A designed three-helix binder on the N-terminal domain of the co-chaperone DjlA

Target, the DjlA N-terminal domain-containing protein from a Fulvivirga species, possibly one domain of it: MAFKVVMMDEHKILARLFYLLIQADGKVDHRELAMGNTMLIHEKLDQSKFEAFMARMEDCPKHQLIKECINELKMLDTTKQIQYMAWMCLIANADGFMDAREWALIFQIYHKGLNLDKKAIMKRQLEIKTALGKTKANDQL
Binder, the starting design: DDEFRAIVRAFIRDLRAEIREHPENFNLYIFFLITDYAYRLIQADSDDDDDDDDDEEERFIALLRILQPIARRVYNEYKAQ

This is the structural model for those sequences.
């Protein structure tokens, strides 16, 4: 059974989102990179494939990437849209109070672009954080 | 100016309420509270001369940069108790 029975490549969409996020202030934070790696592990994604998509974006205009990202996200079901935006919030807040440009980008995509319910994203963030914490908990084994 | 201060007071009140309700997960929710209030401030000032161009995005970012340290101070006050 193929887990990749999707019209859109999940690696491409997430790489585009992550690229936009880390480029928002022109500086790459190691805590954002660490949380991005956590996302790849949790979603069981191929790091080499993700990095290949990242490399293809370095010469693309920001406004074009945002427009394309929103259009691609709209083709996914709402559960996937919420999942991906929850990850972007977790990455952007990995070092506490993140740069305002990253927050503005996330708001532009989830609210203005996708018109997603913020409560659903808040709930999904908590579910992911809880799942990450439980991988270390005693009650795992 | 008086309207701005009233909105900031409401923001601080709602921020404190959110911390009390979700103390362990405050940092997951603060993004939405700050962006909601920043957007309200932009919409309240929508009768400016240049509210239909890239100026709105820069104003939004500027407001976020004003609200973030306020939120950090309130959170630190809670943590100090």
């Amino acid at each position: 059974m193929a887990f990749k029975v999707v019209m859109m490549d999940e690696h491409k969409i997430l790489a585009r989102l992550f690229y936009l996020l880390i480029q928002a202030d022109g500086k790459v934070d190691h805590r954002e990179l660490a949380m991005g790696n956590t996302m790849l592990i949790h979603e069981k994604l191929d790091q080499s494939k993700f990095e290949a998509f990242m490399a293809r974006m370095e010469d693309c205009p920001k406004h074009q990437l945002i427009k394309e990202c929103i259009n691609e996200l709209k083709m996914l079901d709402t559960t996937k849209q919420i999942q991906y935006m929850a990850w972007m919030c977790l990455i952007a807040n990995a070092d506490g109070f993140m740069d305002a440009r990253e927050w503005a980008l996330i708001f532009q995509i989830y609210h203005k672009g996708l018109n997603l319910d913020k409560k659903a994203i808040m709930k999904r963030q908590l579910e992911i954080k809880t799942a990450l914490g439980k991988t270390k908990a005693n009650d795992q084994l | 100016d008086d309207e701005f201060r009233a909105i900031v007071r409401a923001f601080i009140r709602d921020l404190r309420a959110e911390i009390r309700e979700h103390p362990e997960n405050f940092n997951l929710y603060i993004f939405f509270l700050i962006t909601d209030y920043a957007y309200r401030l932009i919409q309240a000032d929508s009768d400016d001369d240049d509210d239909d161009d890239d100026d709105e995005e820069e104003r939004f970012i500027a407001l976020l940069r004003i609200l973030q340290p306020i939120a950090r101070r309130v959170y630190n006050e809670y943590k100090a108790q």

DjlA proteins are J-domain partners of the chaperone DnaK. The structures and binding outcomes given here all come from a structure prediction model, and none has been measured.

The site on the target is mostly helical. Its center is greasy, formed by C89, W103, A104, I106, F107 and Y110, with M98 and A100 at one edge and M122 and L126 at another. Basic residues ring it: K62, R101, K112, K118 and K129. The binder meets this surface with its second and third helices. In the starting design, helix 2 of the binder places F31 and F32 on the greasy center and D36 beside the target's K118, while helix 3 adds F60, I61 and L64, with E56 paired to the target's K112. Binder Q68 holds the backbone of the target's M98. Each mutant below is built on the working design, meaning the best so far, and replaces it only if it is predicted to bind better.

It is the L28E/D36S mutant whose consequences for binding are reported here: binding is predicted to improve. Both binder residues lie on helix 2. L28 rests against the target's Q125, L126 and K129; E28 keeps these neighbors and adds a salt bridge with K129. At position 36, a salt bridge with the target's K118 becomes a hydrogen bond. An acid beside K129 is a likely benefit, though the two substitutions arrive together and share the credit. Both are carried forward.

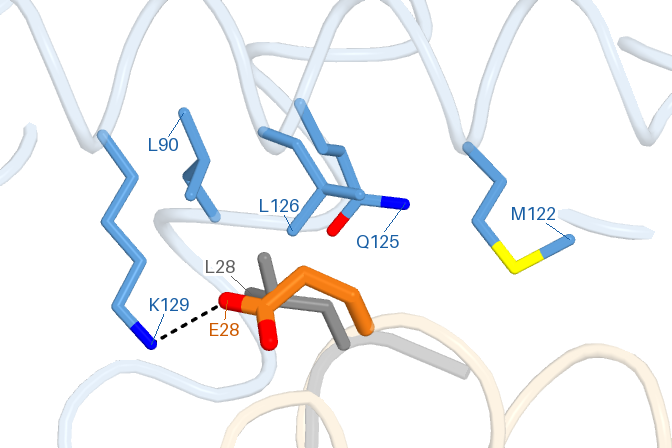
The L28E substitution in the binder, with the old side chain gray, the new one orange, and target residues including Q125, L126 and K129 blue. The close-ups each come from a single predicted structure, whose polar contacts are dashed; the text counts only contacts that most of the models share.

The F31Y/E56A/R65L/R72N form of the binder is predicted to grip the target less tightly. F31, in the middle of helix 2, sits among the target's C89, W103, I106, F107 and Y110; Y31 lies instead against N93, M98 and W103. On helix 3, A56 loses the salt bridge with the target's K112, L65 loses the one with D99, and N72 no longer touches F97. Tyrosine's added hydroxyl may suit the greasy pocket poorly, but the other losses could matter as much. The working design is unchanged.

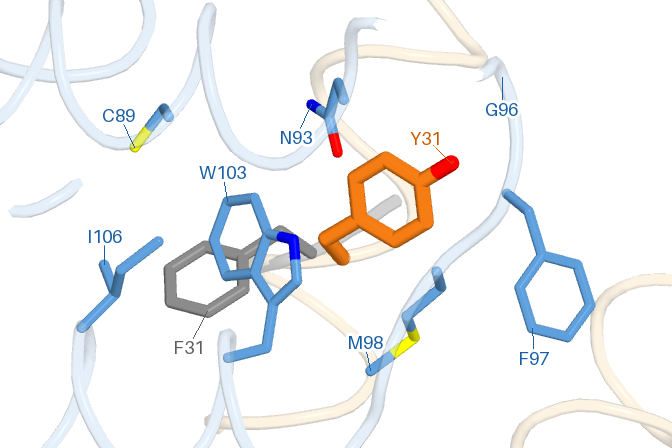
The F31Y substitution in the binder, near the target's C89, M98, W103 and I106.

Adding N27Y/F60G/I61V/L64V to the binder should make binding much weaker. F60, on helix 3, covers the target's A104 and F107, whereas G60 makes only slight contact with W103. V61 and V64 keep part of their predecessors' contacts, and Y27, at the start of helix 2, gains contact with the target's N93, G96 and F97. That gain does not offset the rest. Glycine has no side chain to cover a greasy surface, which is a plausible cause, though not one this mutant isolates. None of the four is kept.

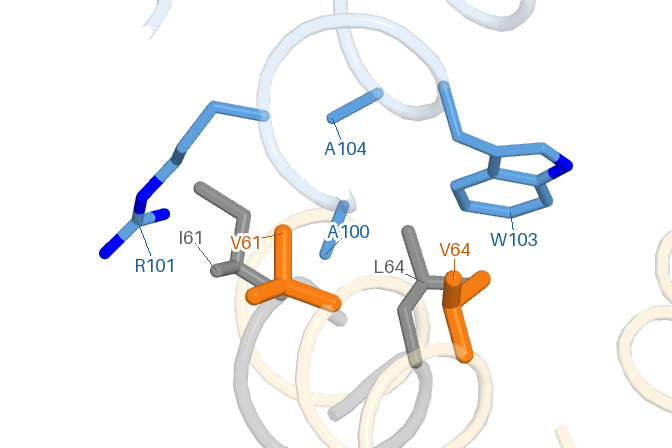
The I61V and L64V substitutions in the binder, near the target's A100, R101, W103 and A104.

It is the I61W/Q68M mutant that comes next, and its predicted binding is far worse. Both positions are on helix 3 of the binder. I61 lies against the target's R101 and A104, while Q68 bonds to the backbone of M98 and touches A100 and W103. For the mutant, the model gives no arrangement of the two proteins that can be trusted, so the new contacts cannot be read and the cause stays open. The working design keeps I61 and Q68.

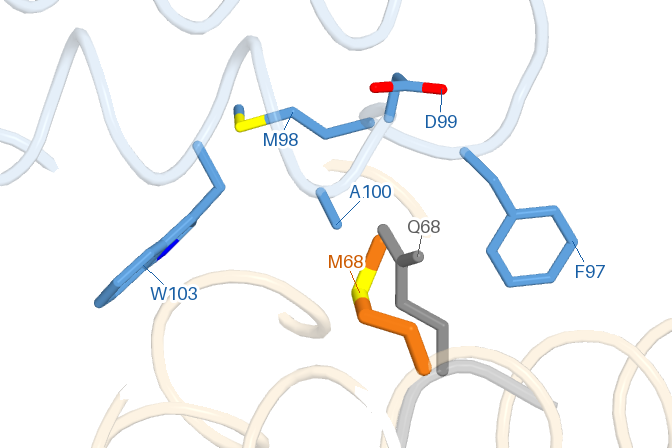
The Q68M substitution in the binder, near the target's M98, A100 and W103.

The E28L/I34L/F60Y/A71E form of the binder is expected to hold the target far less tightly. E28L removes the acid that pairs with the target's K129. I34L alters a residue resting on W103, F60Y puts a hydroxyl on the ring that faces A104 and F107, and A71E places a charge near F97. Again the predicted arrangement is too uncertain to interpret, and nothing separates the four substitutions. All are dropped.

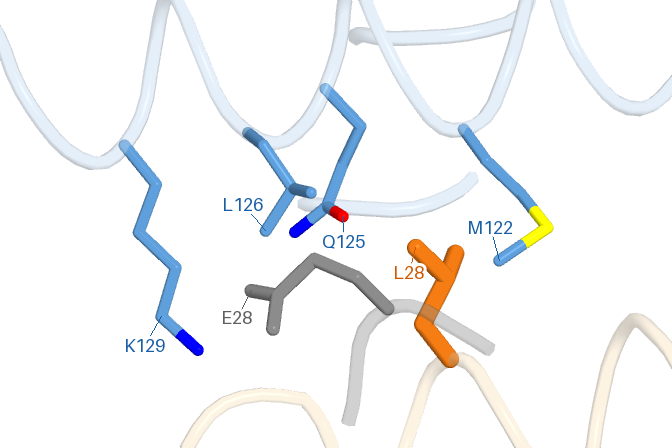
The E28L substitution in the binder, near the target's Q125, L126 and K129.

Adding F26I/E57H to the binder should make binding weaker. F26, at the start of helix 2, touches the target's F97, and I26 does not. On helix 3, E57 makes no lasting contact in the working design, while H57 settles against the target's A104 and Q108. Binder F31 also loses its contact with F107. New contacts at position 57 therefore do not bring tighter predicted binding, and which substitution does the harm is unclear. The working design stands.

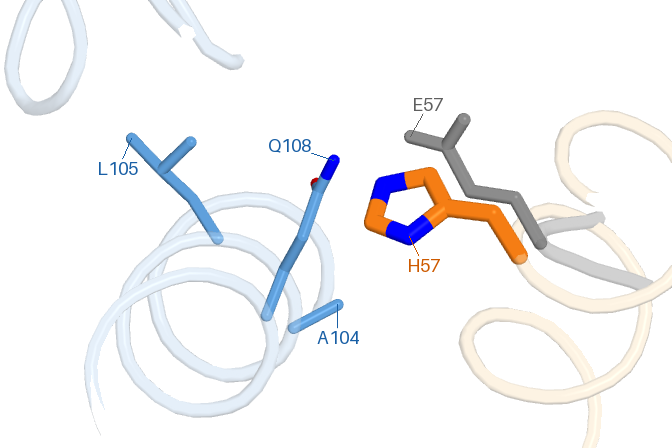
The E57H substitution in the binder, near the target's A104, L105 and Q108.

It is the E28L/F32H/T35I/R65M mutant whose binding is considered now, and it is predicted to be far worse. F32, on helix 2, lies against the target's Y110, K118, I121 and M122. H32 keeps only I121 and M122, adding a hydrogen bond to Q125. L28 gives up the salt bridge with K129, and M65 the one with D99, while I35 stays on F107. Histidine is more polar than phenylalanine and may suit this greasy patch less, but the lost charge pairs cloud the reading. No change is carried forward.

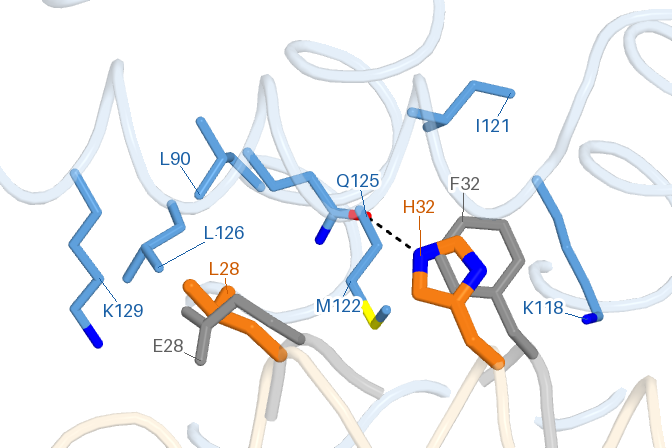
The F32H and E28L substitutions in the binder, near the target's K118, I121, M122, Q125 and K129.

The Y29K/F60L/I61L/Q68F form of the binder is predicted to grip the target much less tightly. On helix 3, L60 keeps the target's F107 but loses A104, and L61 loses its target contacts altogether. F68 lies against F97, M98 and A100, giving up both W103 and the bond to the backbone of M98. K29, on helix 2, rests on M122. Leucine lacks the flat ring of F60, which may leave the surface less well covered, though the blame is shared. The working design remains.

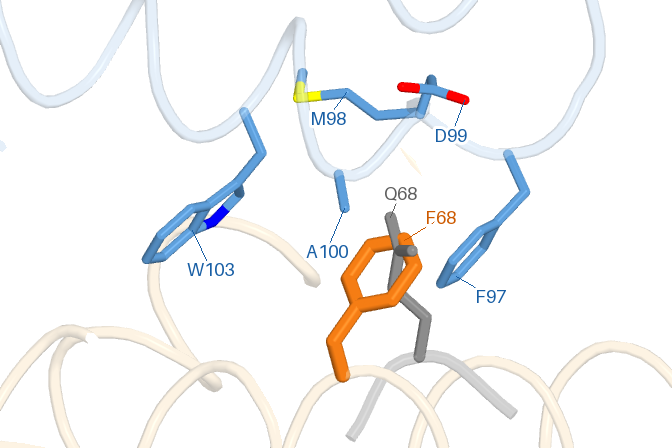
The Q68F substitution in the binder, near the target's F97, M98, A100 and W103.

Adding F31L/I34A/S36W/A71K to the binder should make binding much weaker. L31 keeps the target's W103 and I106 and gains M98, but loses C89, F107 and Y110. W36 touches K118 only lightly where S36 forms a hydrogen bond. A34 still meets W103, and K71, on helix 3, bonds to the backbone of G96. A likely factor is that leucine fills the pocket at position 31 less fully than phenylalanine's ring, but no single substitution is isolated. All four are set aside.

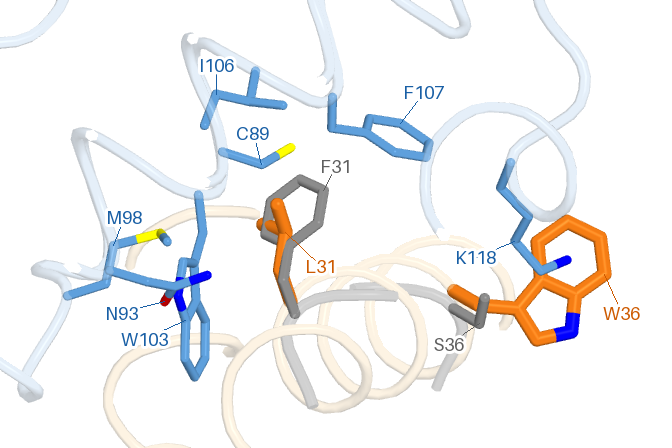
The F31L and S36W substitutions in the binder, near the target's C89, W103, I106, F107 and K118.

It is the N25H/F26I mutant whose consequences for binding follow: binding is predicted to worsen. H25, in the loop before helix 2, touches the target's L126 just as N25 does. I26 loses F97, and so does its binder neighbor I30. The contacts thus point toward position 26, where a smaller side chain replaces an aromatic one, without proving that this is the cause. The working design keeps N25 and F26.

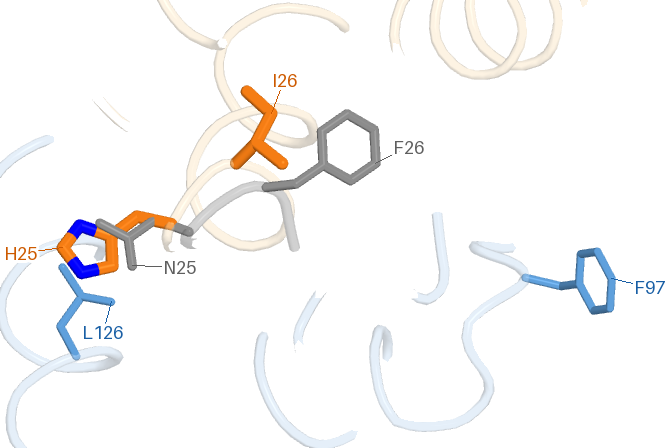
The N25H and F26I substitutions in the binder, near the target's F97 and L126.

The E28A/I34V/R65A/Q68M form of the binder is expected to grip the target far less tightly. A28 keeps the target's L126 but loses Q125 and the salt bridge with K129. V34 comes away from W103, A65 gives up the salt bridge with D99, and M68 rests on M98 and W103 without the bond to the backbone of M98. Alanine's missing charge near K129 is one probable cost among several. Nothing is carried forward.

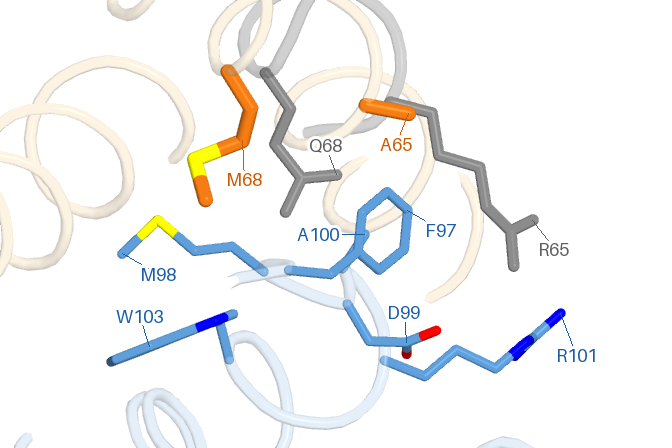
The Q68M and R65A substitutions in the binder, near the target's M98, D99, A100, R101 and W103.

Adding I34V/I61V/Q68Y/R72K to the binder should make binding tighter. V34 stays on the target's W103, and V61 keeps R101 but not A104. Y68 lies against M98 and W103, giving up A100 and the bond to the backbone of M98. K72 no longer reaches F97, and binder R65 loses its salt bridge with D99, while T35 gains W103. More contact is lost than won, so contacts alone do not explain the gain; an aromatic ring beside M98 and W103 is a reasonable guess. All four substitutions enter the working design.

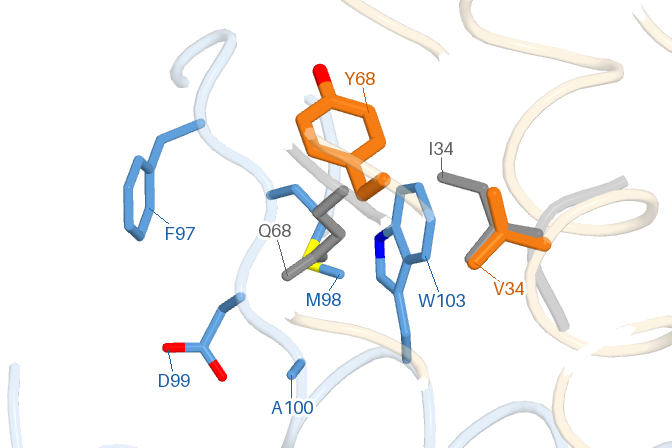
The Q68Y and I34V substitutions in the binder, near the target's M98, A100 and W103.

It is the Y68Q/N76R mutant that is examined here, and its binding is predicted to be worse. Q68 restores the earlier residue, together with its bond to the backbone of the target's M98 and its contact with A100. Position 76, further along helix 3, touches nothing steadily before or after. The loss therefore probably traces to position 68, where tyrosine's ring seems worth more than glutamine's hydrogen bond. Y68 stays.

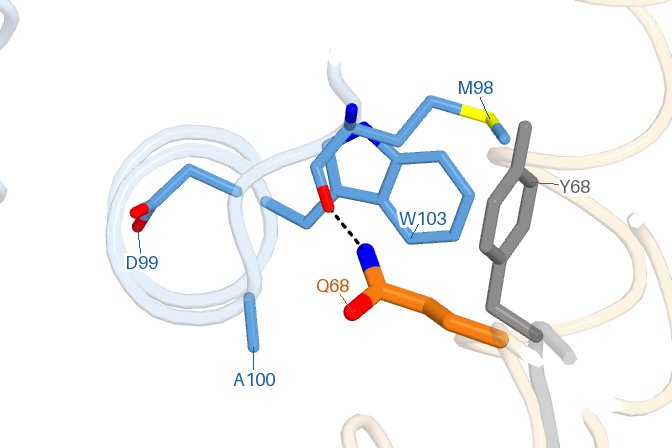
The Y68Q substitution in the binder, near the target's M98, A100 and W103.

The N25H/N27I form of the binder is predicted to hold the target less tightly. H25 keeps the same contact with the target's L126. N27, at the start of helix 2, bonds through its backbone to N93; I27 loses that bond and only brushes the residue. Greasy isoleucine has little to offer polar N93, which may contribute. The working design retains both asparagines.

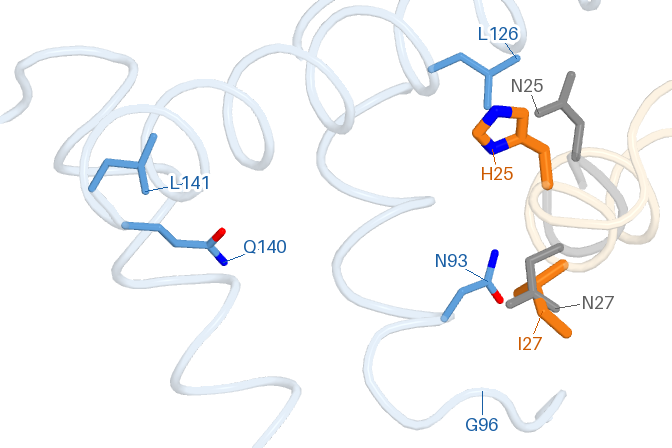
The N27I and N25H substitutions in the binder, near the target's N93, G96 and L126.

Adding Y29E/F60H to the binder should make binding much weaker. E29 rests on the target's M122, and H60 still meets A104 and F107, so the contacts at the changed positions do not explain the result. The binder as a whole shifts, however: N27 loses its bond to N93, and F31 loses C89. A more polar ring at position 60 may suit the greasy surface less, but Y29E cannot be excluded. Neither is kept.

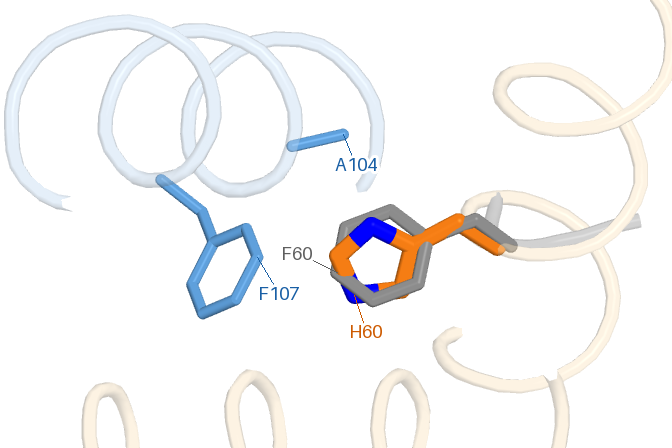
The F60H substitution in the binder, near the target's A104 and F107.

It is the E24D/E56D/R65Q/Y68H mutant whose predicted binding is reported next, and it is far worse. D24, in the loop, gains a backbone hydrogen bond to the target's K129, and H68 touches F97, D99, A100 and W103 while bonding to the backbone of M98. Yet D56 loses the salt bridge with K112, Q65 touches A100 and R101 only faintly, and the binder shifts on the target. Aspartate is shorter than glutamate and may fall short of K112. The four effects cannot be separated, and the working design is unchanged.

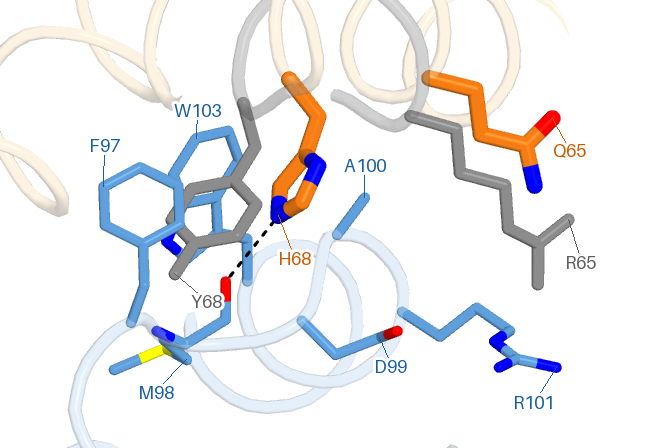
The Y68H and R65Q substitutions, with the old binder laid onto the new pose, near the target's M98, D99, A100, R101 and W103.

The E24N/E28H/F31M/T35V form of the binder is predicted to grip the target less tightly. M31 touches the target's M98 and W103 but leaves C89, I106, F107 and Y110. H28 stays close to Q125, L126 and K129 without the salt bridge. V35 keeps its contacts, and position 24 has none to lose. Flexible methionine probably replaces the ring of F31 poorly, though the change at position 28 may also count. The working design keeps all four original residues.

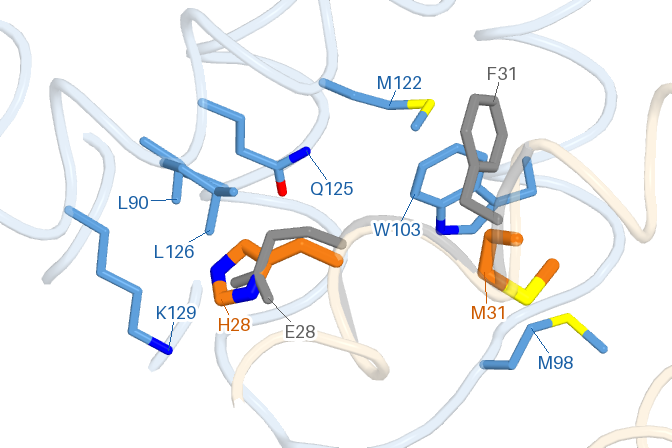
The E28H and F31M substitutions in the binder, near the target's M98, W103, Q125, L126 and K129.

Adding N27I/L64I to the binder should make binding much weaker. I27 again loses the backbone bond to the target's N93. On helix 3, L64 rests on A100, W103 and A104, and I64 loses W103. Isoleucine matches leucine in size but branches differently, which may be why it misses W103. The share of each substitution is unknown, and both are dropped.

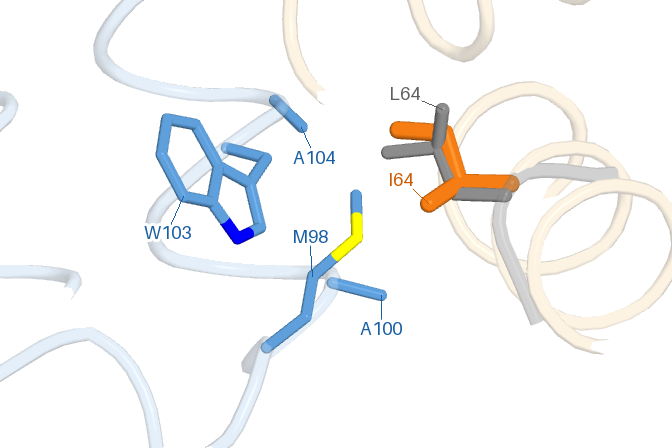
The L64I substitution in the binder, near the target's A100, W103 and A104.

It is the F32W/K79A mutant whose consequences for binding are given here: binding is predicted to be far worse. W32 keeps every target contact of F32 and adds C89 and a hydrogen bond to Q125. Position 79, on helix 3, touches nothing before or after, so the loss most likely comes from W32. Elsewhere, binder F31 loses F107 and Y110, and N27 its bond to N93. Tryptophan's extra bulk may disturb these neighbors. F32 remains.

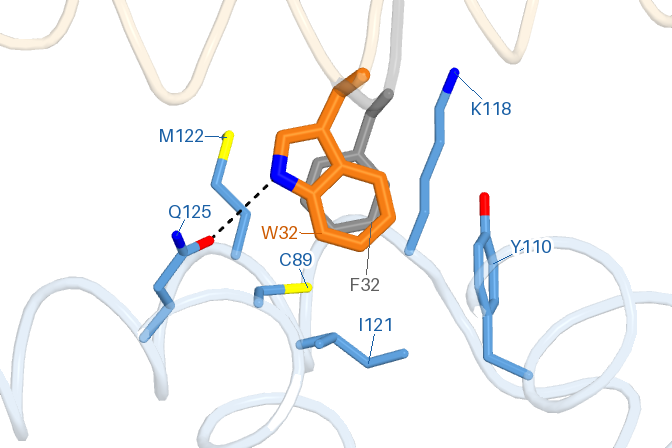
The F32W substitution in the binder, near the target's C89, Y110, I121, M122 and Q125.

With no further mutants to consider, the overall best is the working design carrying L28E, D36S, I34V, I61V, Q68Y and R72K. It is predicted to bind far better than the starting design, in a pose the model gives with confidence.

Binder, the final design: DDEFRAIVRAFIRDLRAEIREHPENFNEYIFFLVTSYAYRLIQADSDDDDDDDDDEEERFVALLRILYPIAKRVYNEYKAQ

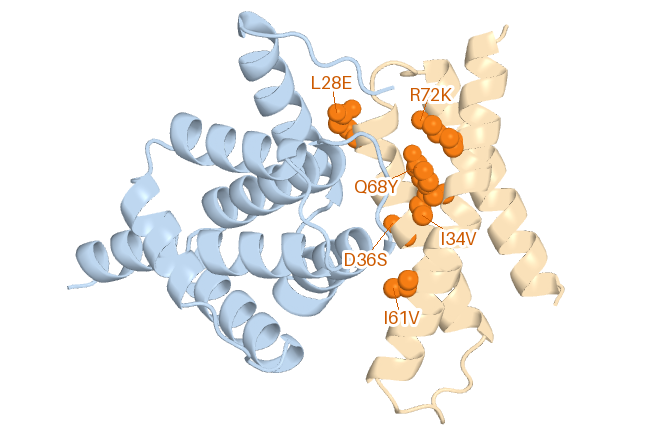
The whole final complex, with the target pale blue, the binder pale orange, and the side chains that differ from the start shown as orange spheres.

The predictions favor a binder that fills the target's greasy center and meets its basic rim with acidic or polar side chains. At positions 31 and 32 they favor phenylalanine: tyrosine, leucine and methionine at 31, and histidine and tryptophan at 32, all occur in weaker mutants, with the tryptophan case the clearest. F60 and L64 also appear best left alone, since every replacement tried there accompanies a loss, although always alongside other changes. At position 68, tyrosine is favored beside the target's M98 and W103, and its comparison with glutamine is nearly clean.

Around this core, E28 suits the target's K129, and leucine, alanine and histidine there all come with weaker predicted binding. E56 pairs with K112, E57 with K62 and E58 with R101, while S36 bonds to K118 without any charge, so not every lysine needs an acid. Valine is acceptable at 34 and 61, and lysine at 72, as parts of a favorable set whose individual shares are unknown. What to avoid is trading a greasy ring for a polar or smaller side chain, adding bulk where the fit is already close, and, with less certainty, giving up the glutamates at 28 and 56. Nor should contacts be taken as a score: several mutants gain them and are still predicted to bind less well.